Interviewer: The target is the RNA-binding protein Hfq from Microvirga: MSAQSISTLQDTFLKHLRDNRGEVTIFLANGIRLQGQIKSFDNFTVQLVRGNGTQIVYKHAISAIHPVEPVELTDPASLG

The starting antibody Fv, numbered sequentially along each chain, is: VH: EVTLKESGPALVKPTQTLTLTCTFSGFSLSTRYFSVGWIRQPPGKALEWLANIYSPDIKFYNPSLKNRLTISKDTSKNQVVLTMTNMDPVDTATYYCARDSDFAMDVWGQGTMVTVSS VL: DIQMTQSPSSLSASVGDRVTITCLASEDILNELAWYQQKPGKAPKLLIYAADKLESGVPSRFSGSGSGTDYTLTISSLQPEDFATYYCQQGLSLPLTFGGGTKVEIK

This is the structural model for those sequences.
């Protein structure tokens, strides 16, 4: 199903950003922008850390994620 | 050293469309992630944010000027372009482009003065 | 939109004085606050970002502080080259917004 395929792609992208430990900008639907490193995520949320601060961001509120450095996307099946 | 330079007409008649170009030196828009904004300042007045573009193509506009602004990039020319339609004398200002880094404008162009009059 | 109220709008000071400028946000901006210096006929220059972080090449007499909605720029010992207009800007929420400016003049 397309929703299941989208979730898998989102998880792959988030895993790469988390593991890369690079800084990202997260744009929220309400116009707020947040900056930090993705520490973790689950099905509903993304944990964003900056310095000693932590924010929990709900995935449904995210309109875009802008990595500071280029991120190579890899199919989960090919990460063997 | 990163520098930005604005270029465009100094004089525009009311109702005309203004096109401004921001040219980067010392930083490649084709090989780097970037965020560039446009800010204006009427003579003797405060700064007003107009638009930002984030690579590859995320764009935001000041809603008070909605439908009048278009921001775009030409990475092969190392440029960001702002278009503002239906110019009015109240739009007379110095227009700046600036690099947005760490949620602040860390590098500014020298600015270009645009006068809107008959 | 987040409104930025800057005070005072102008002040007069002597070389060597300690100068304090305040900036109030209409809602919490999570320390996403920048300070700029602008001299006549010139583009703004970034001094402080993230409320309290000094931009590279900016003299240490400049410092930023605050949190939540209340932010302050301090010049610990005013120098002749510091007579300028100062602006705050919130970077958290689009549209980005600036304070009205504080003109620092020689007494």
């Amino acid at each position: 199903m397309s929703a299941q395929s989208i979730s898998t792609l989102q998880d792959t992208f988030l895993k790469h950003l988390r593991d890369n430990r690079g800084e990202v900008t997260i744009f929220l639907a309400n116009g707020i922008r947040l900056q930090g490193q993705i520490k973790s995520f689950d099905n509903f949320t993304v944990q964003l850390v900056r310095g000693n601060g932590t924010q929990i961001v709900y995935k449904h509120a995210i309109s875009a994620i802008h990595p500071v450095e280029p991120v190579e996307l890899t199919d989960p099946a090919s990460l063997g | 050293e990163v520098t930005l330079k604005e270029s465009g007409p100094a004089l525009v008649k009311p109702t005309q469309t203004l096109t401004l170009t921001c040219t980067f030196s010392g930083f490649s828009l084709s090989t780097r992630y970037f965020s560039v904004g446009w800010i204006r300042q009427p003579p003797g007045k405060a700064l007003e944010w107009l638009a930002n573009i984030y690579s590859p193509d995320i764009k935001f506009y000041n809603p008070s000027l909605k439908n009048r602004l278009t921001i775009s990039k030409d990475t092969s020319k190392n440029q960001v372009v702002l278009t503002m339609t239906n110019m009015d004398p109240v739009d007379t200002a110095t227009y700046y482009c600036a690099r947005d880094s760490d949620f602040a404008m860390d590098v500014w162009g020298q600015g270009t003065m645009v006068t809107v009059s008959s | 939109d987040i409104q930025m109220t800057q005070s005072p709008s102008s002040l007069s000071a002597s070389v060597g004085d300690r100068v304090t400028i305040t900036c109030l946000a209409s809602e919490d901006i999570l320390n996403e606050l920048a300070w700029y210096q602008q001299k006549p006929g010139k583009a703004p220059k970034l001094l402080i970002y993230a409320a309290d972080k000094l931009e590279s090449g900016v003299p240490s007499r400049f410092s930023g502080s605050g949190s939540g909605t209340d932010y302050t720029l301090t010049i610990s010992s005013l120098q002749p080259e510091d007579f300028a207009t100062y602006y705050c800007q919130q970077g958290l929420s689009l549209p980005l917004t600036f304070g009205g400016g504080t003109k620092v003049e020689i007494k």

Designer: Every structure and binding outcome here is a prediction, with no measured affinity behind it.

Interviewer: The first round is VL Leu94Phe in CDR-L3, where leucine makes a backbone hydrogen bond with Hfq Gly31. What happens?

Designer: Predicted affinity rises, making this the current lead. Phenylalanine keeps that bond and lies against Hfq Phe27 and Arg33, while VH Ile58 also reaches Phe27. The ring probably covers surface that leucine leaves open.

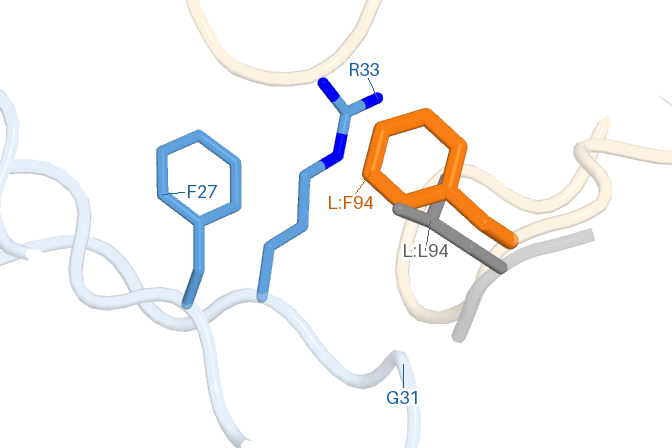
VL Leu94Phe, with the old side chain gray, the new one orange, and Hfq Phe27, Gly31 and Arg33 blue. Each close-up shows one of several predicted models, with close polar atoms joined by dashes; a bond that most other predictions lack is treated as absent in the text.

Interviewer: Next come VH Pro56Ser in CDR-H2 and VH Asp102Glu in CDR-H3. The proline has no lasting contact; the aspartate hydrogen-bonds to Hfq Gln35 but sits near the similarly charged Hfq Glu23.

Designer: The pair ranks better, and both stay. Ser56 touches and hydrogen-bonds to Hfq His66, although VH Ser55 loses its backbone bond there. Glu102 makes a backbone hydrogen bond with Gln35, which also gains a bond from VL Glu32. Reduced repulsion may help, but neither swap can take sole credit.

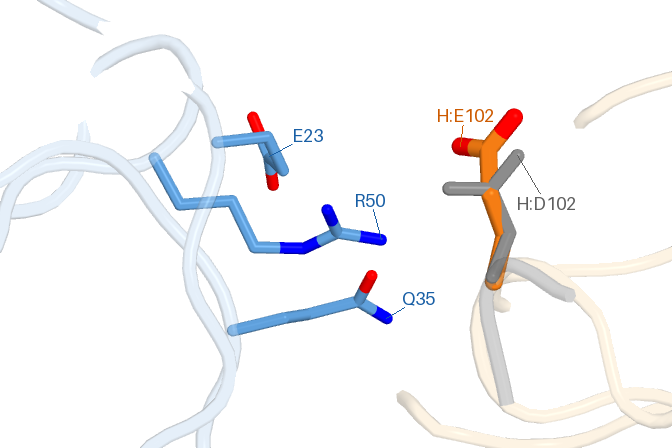
VH Asp102Glu with Hfq Glu23, Gln35 and Arg50.

Interviewer: What about VL Glu32Ser with VL Leu92Ile? The CDR-L1 glutamate bonds to Hfq Gln35 and forms a salt bridge with Hfq Arg50. The leucine touches Hfq Ile32 and pairs backbones with Hfq Arg33.

Designer: That is a far poorer predicted binder, so neither is kept. Isoleucine preserves leucine's contacts, but serine holds nothing, and the contacts of VH Glu102 with Gln35 and VL Leu96 with Arg33 disappear. The lost salt bridge is a likely cause, though it is not isolated.

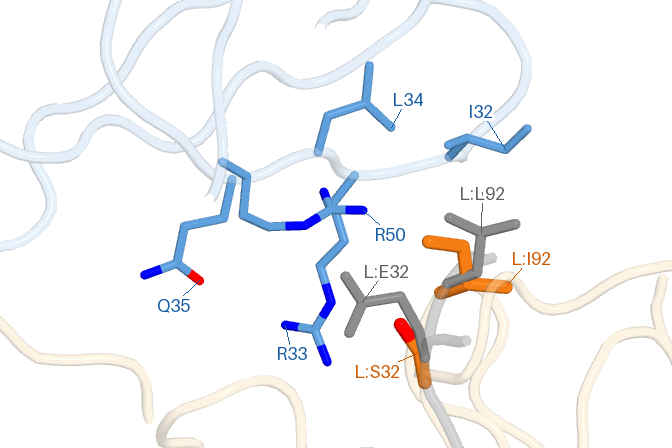
VL Glu32Ser and Leu92Ile with Hfq Ile32, Arg33, Gln35 and Arg50.

Interviewer: VH Phe103 in CDR-H3 rests across Hfq strand residues Thr25, Arg33, Leu34 and Gln35. How does Phe103Tyr fare?

Designer: Predicted affinity falls sharply, and phenylalanine stays. Tyrosine reaches Hfq Arg50 and bonds to the Gln35 backbone, but leaves Thr25 and Leu34, while VL Glu32 loses its Gln35 bond. Accommodating the hydroxyl seems to unseat the ring.

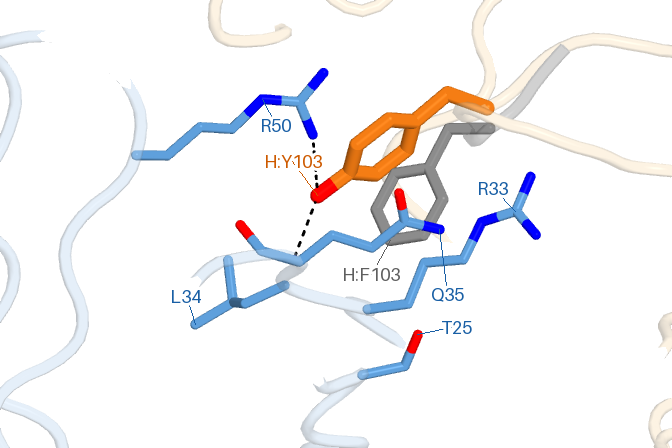
VH Phe103Tyr with Hfq Thr25, Arg33, Leu34, Gln35 and Arg50.

Interviewer: VL Gly91 in CDR-L3 hydrogen-bonds through its backbone to Hfq Arg33. What does Gly91Glu do?

Designer: It ranks far worse and is dropped. The model cannot place this variant reliably, so contacts offer no explanation. There may be no room for a side chain.

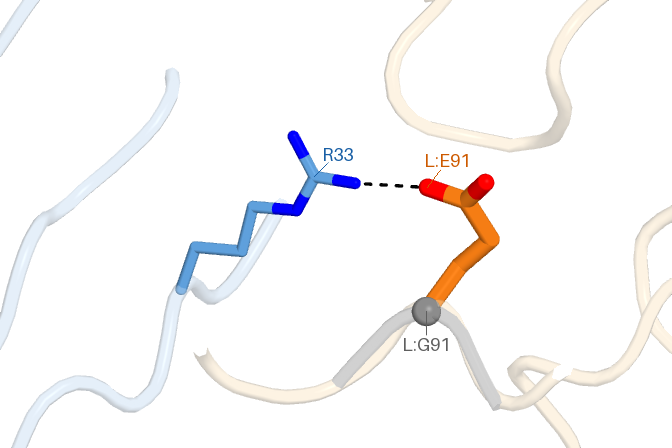
VL Gly91Glu with Hfq Arg33.

Interviewer: And VL Leu96Asp in the same loop, where leucine leans on Hfq Arg33?

Designer: By the model, it is much less likely to bind, so leucine remains. Aspartate does form a salt bridge with Arg33, but VH Asp100 already supplies one. A second charge may not repay the cost of shedding water and losing nonpolar contact.

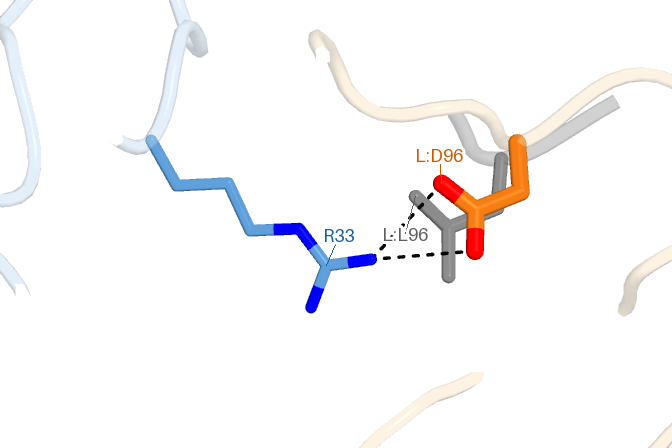
VL Leu96Asp with Hfq Arg33.

Interviewer: VL Phe94 now touches Hfq Arg33 and bonds to the Hfq Gly31 backbone. What about returning to leucine with Phe94Leu?

Designer: It ranks worse, so the current lead keeps phenylalanine. Only the backbone bond survives, supporting the idea that the ring's packing matters.

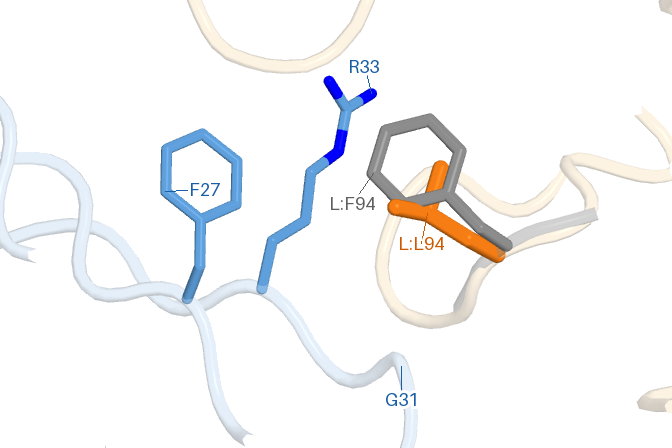
VL Phe94Leu with Hfq Phe27, Gly31 and Arg33.

Interviewer: Next is VH Glu102Tyr, at a residue making a backbone hydrogen bond with Hfq Gln35.

Designer: Predicted affinity falls, and glutamate stays. Tyrosine only grazes Hfq Glu23 and Gln35, and the bonds from VH Ser56 to Hfq His66 and VL Glu32 to Gln35 vanish. Its bulk apparently disturbs the polar contacts while adding little.

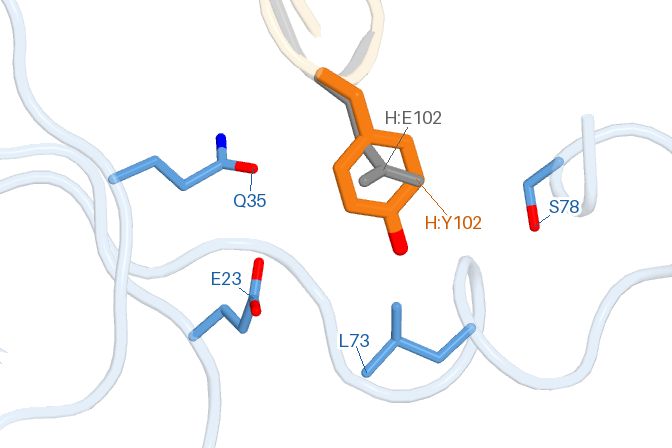
VH Glu102Tyr with Hfq Glu23 and Gln35, the old binder overlaid on the new pose.

Interviewer: VH Ser56 touches and hydrogen-bonds to Hfq His66. What comes of Ser56Arg?

Designer: The ranking is essentially unchanged, and serine is retained. Arginine also touches His66, with a backbone hydrogen bond, so its length and charge seem to add nothing.

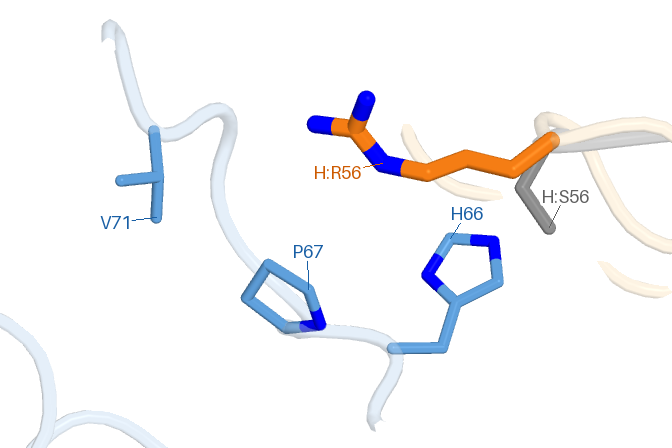
VH Ser56Arg with Hfq His66, Pro67 and Val71.

Interviewer: And VH Ile58Leu in CDR-H2, where isoleucine meets Hfq Phe27?

Designer: This is a better predicted binder and becomes the current lead. Leucine spans Hfq Phe27 and His66. In CDR-H1, VH Arg32 gains a salt bridge with Hfq Glu69 and VH Tyr33 a hydrogen bond to His66, though VH Ser55 loses one to that histidine. Branching farther from the backbone probably improves the fit.

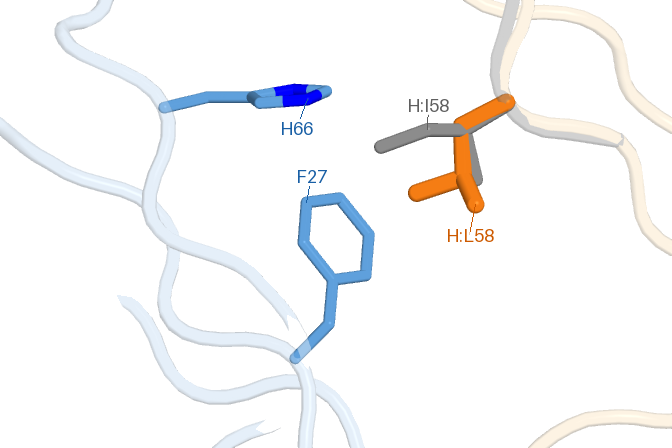
VH Ile58Leu with Hfq Phe27 and His66, the old binder overlaid on the new pose.

Interviewer: This round combines VL Gly91Tyr and VL Phe94Glu. The glycine bonds to Hfq Arg33; the phenylalanine covers that arginine and bonds to Hfq Gly31.

Designer: The combination ranks far worse and is discarded. No dependable pose emerges. Crowding at 91 and losing the ring at 94 are both plausible causes.

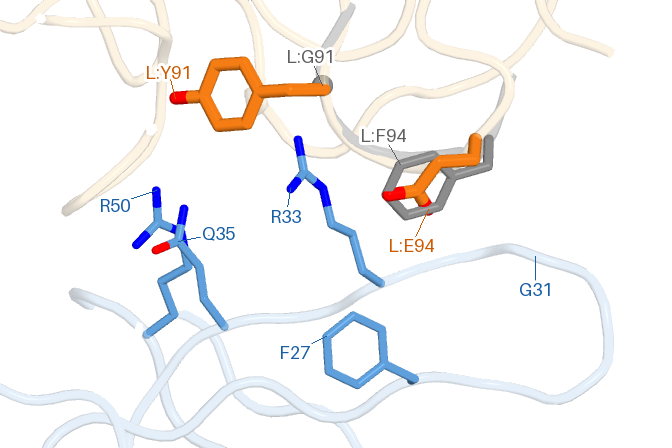
VL Gly91Tyr and Phe94Glu with Hfq Phe27, Gly31 and Arg33, the variant overlaid on the earlier pose.

Interviewer: Suppose VL Phe94Glu comes instead with VH Phe103Gln, replacing the ring over Hfq Thr25, Arg33, Leu34 and Gln35?

Designer: Predicted affinity falls steeply, and neither is adopted. The antibody shifts, Gln103 touches only Gln35, and Glu94 retains just its Hfq Gly31 bond. Some contacts with Hfq His66 go too. Removing both rings from Arg33 probably hurts, in unknown shares.

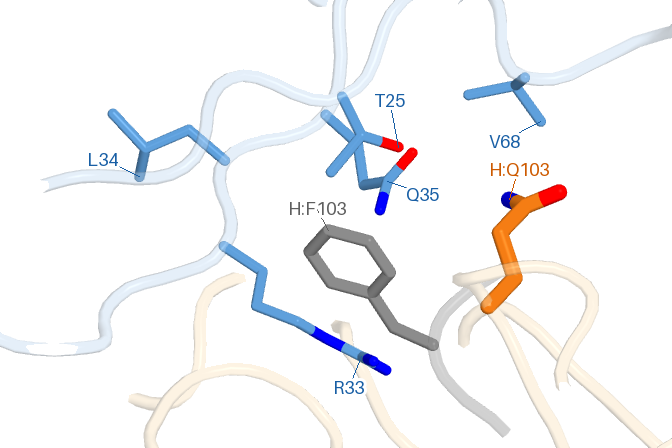
VH Phe103Gln with Hfq Thr25, Arg33, Leu34 and Gln35.

Interviewer: What about VH Phe103Leu alone, on that same patch?

Designer: The model makes it less likely to bind, so phenylalanine stays. Leucine reaches Hfq Arg33 and Gln35 but misses Thr25 and Leu34, and VH Glu102 and VL Glu32 lose their Gln35 bonds. Being nonpolar seems insufficient without the ring's breadth.

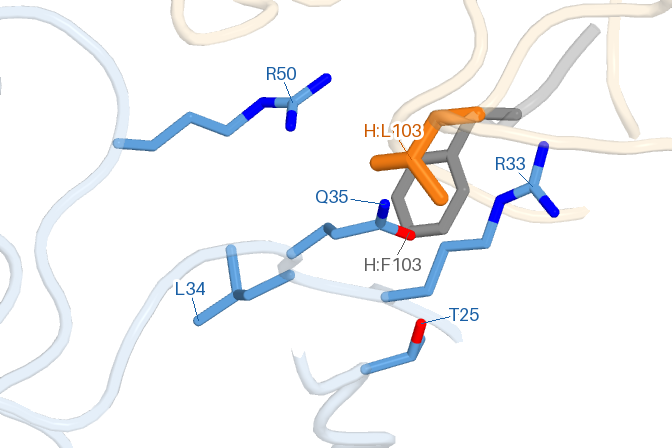
VH Phe103Leu with Hfq Thr25, Arg33, Leu34 and Gln35.

Interviewer: How does VL Gly91Leu do, at the backbone bond to Hfq Arg33?

Designer: It is a much poorer predicted binder and is set aside. The bond survives, but VH Glu102 moves from Hfq Gln35 to Thr25, VH Phe103 leaves Thr25, and VH Arg32 loses its salt bridge. A side chain here appears to force rearrangement elsewhere.

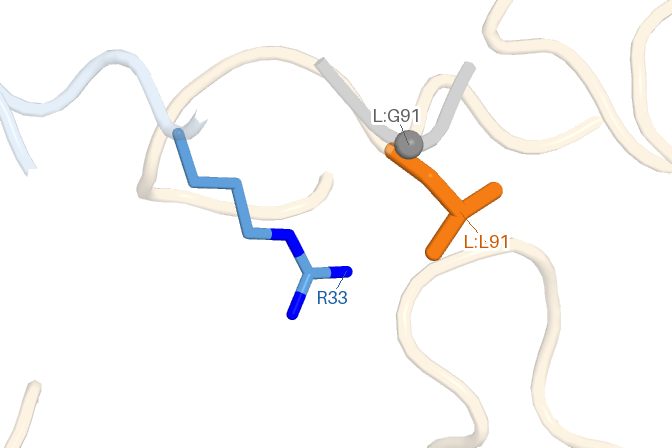
VL Gly91Leu with Hfq Arg33.

Interviewer: Now take VH Thr31Tyr with VH Tyr54Ile. The CDR-H1 threonine has no stable contact; the CDR-H2 tyrosine touches Hfq Phe27 and His66 and hydrogen-bonds to Hfq Arg33.

Designer: They rank far worse, leaving the current lead unchanged. Tyr31 finds no partner. Ile54 keeps the packing but lacks the Arg33 bond, and VH Arg32 and Tyr33 lose contacts. Position 54 is the likelier cause, though this pair cannot establish that.

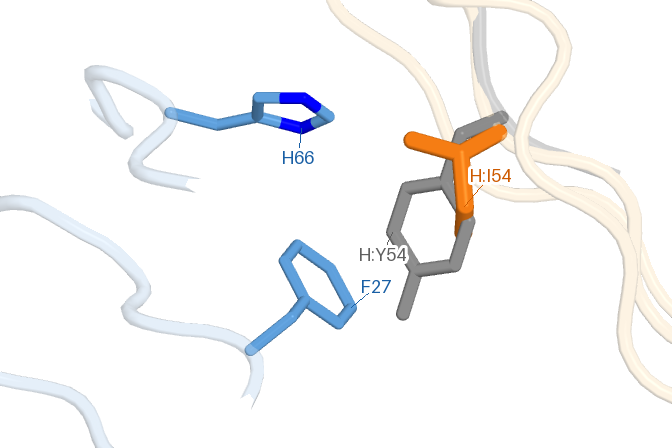
VH Tyr54Ile with Hfq Phe27 and His66, the old binder overlaid on the new pose.

Interviewer: And changing only that tyrosine, with VH Tyr54Leu?

Designer: Predicted affinity falls a long way, so tyrosine stays. Leucine still touches Hfq Phe27 and His66 but cannot bond to Arg33. The pose moves, and VH Tyr33 and Ser56 lose their His66 bonds. Tyrosine's ring and hydroxyl probably anchor this region together.

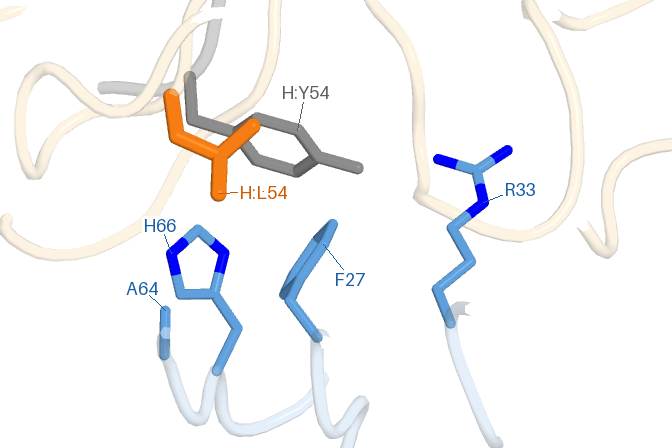
VH Tyr54Leu with Hfq Phe27, Arg33, Ala64 and His66.

Interviewer: Which design comes out best overall?

Designer: The one carrying VL Leu94Phe and VH Pro56Ser, Ile58Leu and Asp102Glu, a far better predicted binder than the start: VH: EVTLKESGPALVKPTQTLTLTCTFSGFSLSTRYFSVGWIRQPPGKALEWLANIYSSDLKFYNPSLKNRLTISKDTSKNQVVLTMTNMDPVDTATYYCARDSEFAMDVWGQGTMVTVSS VL: DIQMTQSPSSLSASVGDRVTITCLASEDILNELAWYQQKPGKAPKLLIYAADKLESGVPSRFSGSGSGTDYTLTISSLQPEDFATYYCQQGLSFPLTFGGGTKVEIK

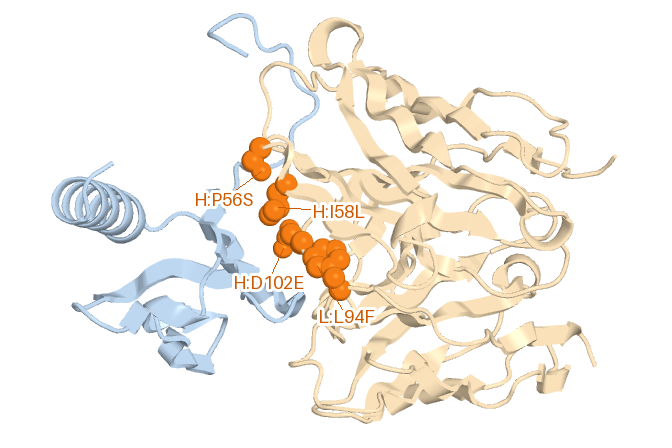
The final complex, with Hfq pale blue, the antibody pale orange and the changed side chains as orange spheres.

Interviewer: So what does this target want from a binder?

Designer: The predictions favor surrounding Hfq Arg33 with a salt bridge from VH Asp100, hydrogen bonds from VH Tyr54 and the backbones of VL Gly91 and Leu92, and nonpolar cover from VH Phe103, VL Phe94 and VL Leu96.

Around Hfq Phe27 and His66, they favor aromatics at VH 33, 54 and 60 and leucine at VH 58, while VH 56 accepts serine or arginine. Glutamate suits VH 102 beside Hfq Gln35, and VL 32 between Gln35 and Hfq Arg50.

They argue against adding a side chain at VL 91, putting an acid at VL 96, or trading the rings at VH 54, VH 103 and VL 94 for smaller groups. At VH 103, even an added hydroxyl is disfavored.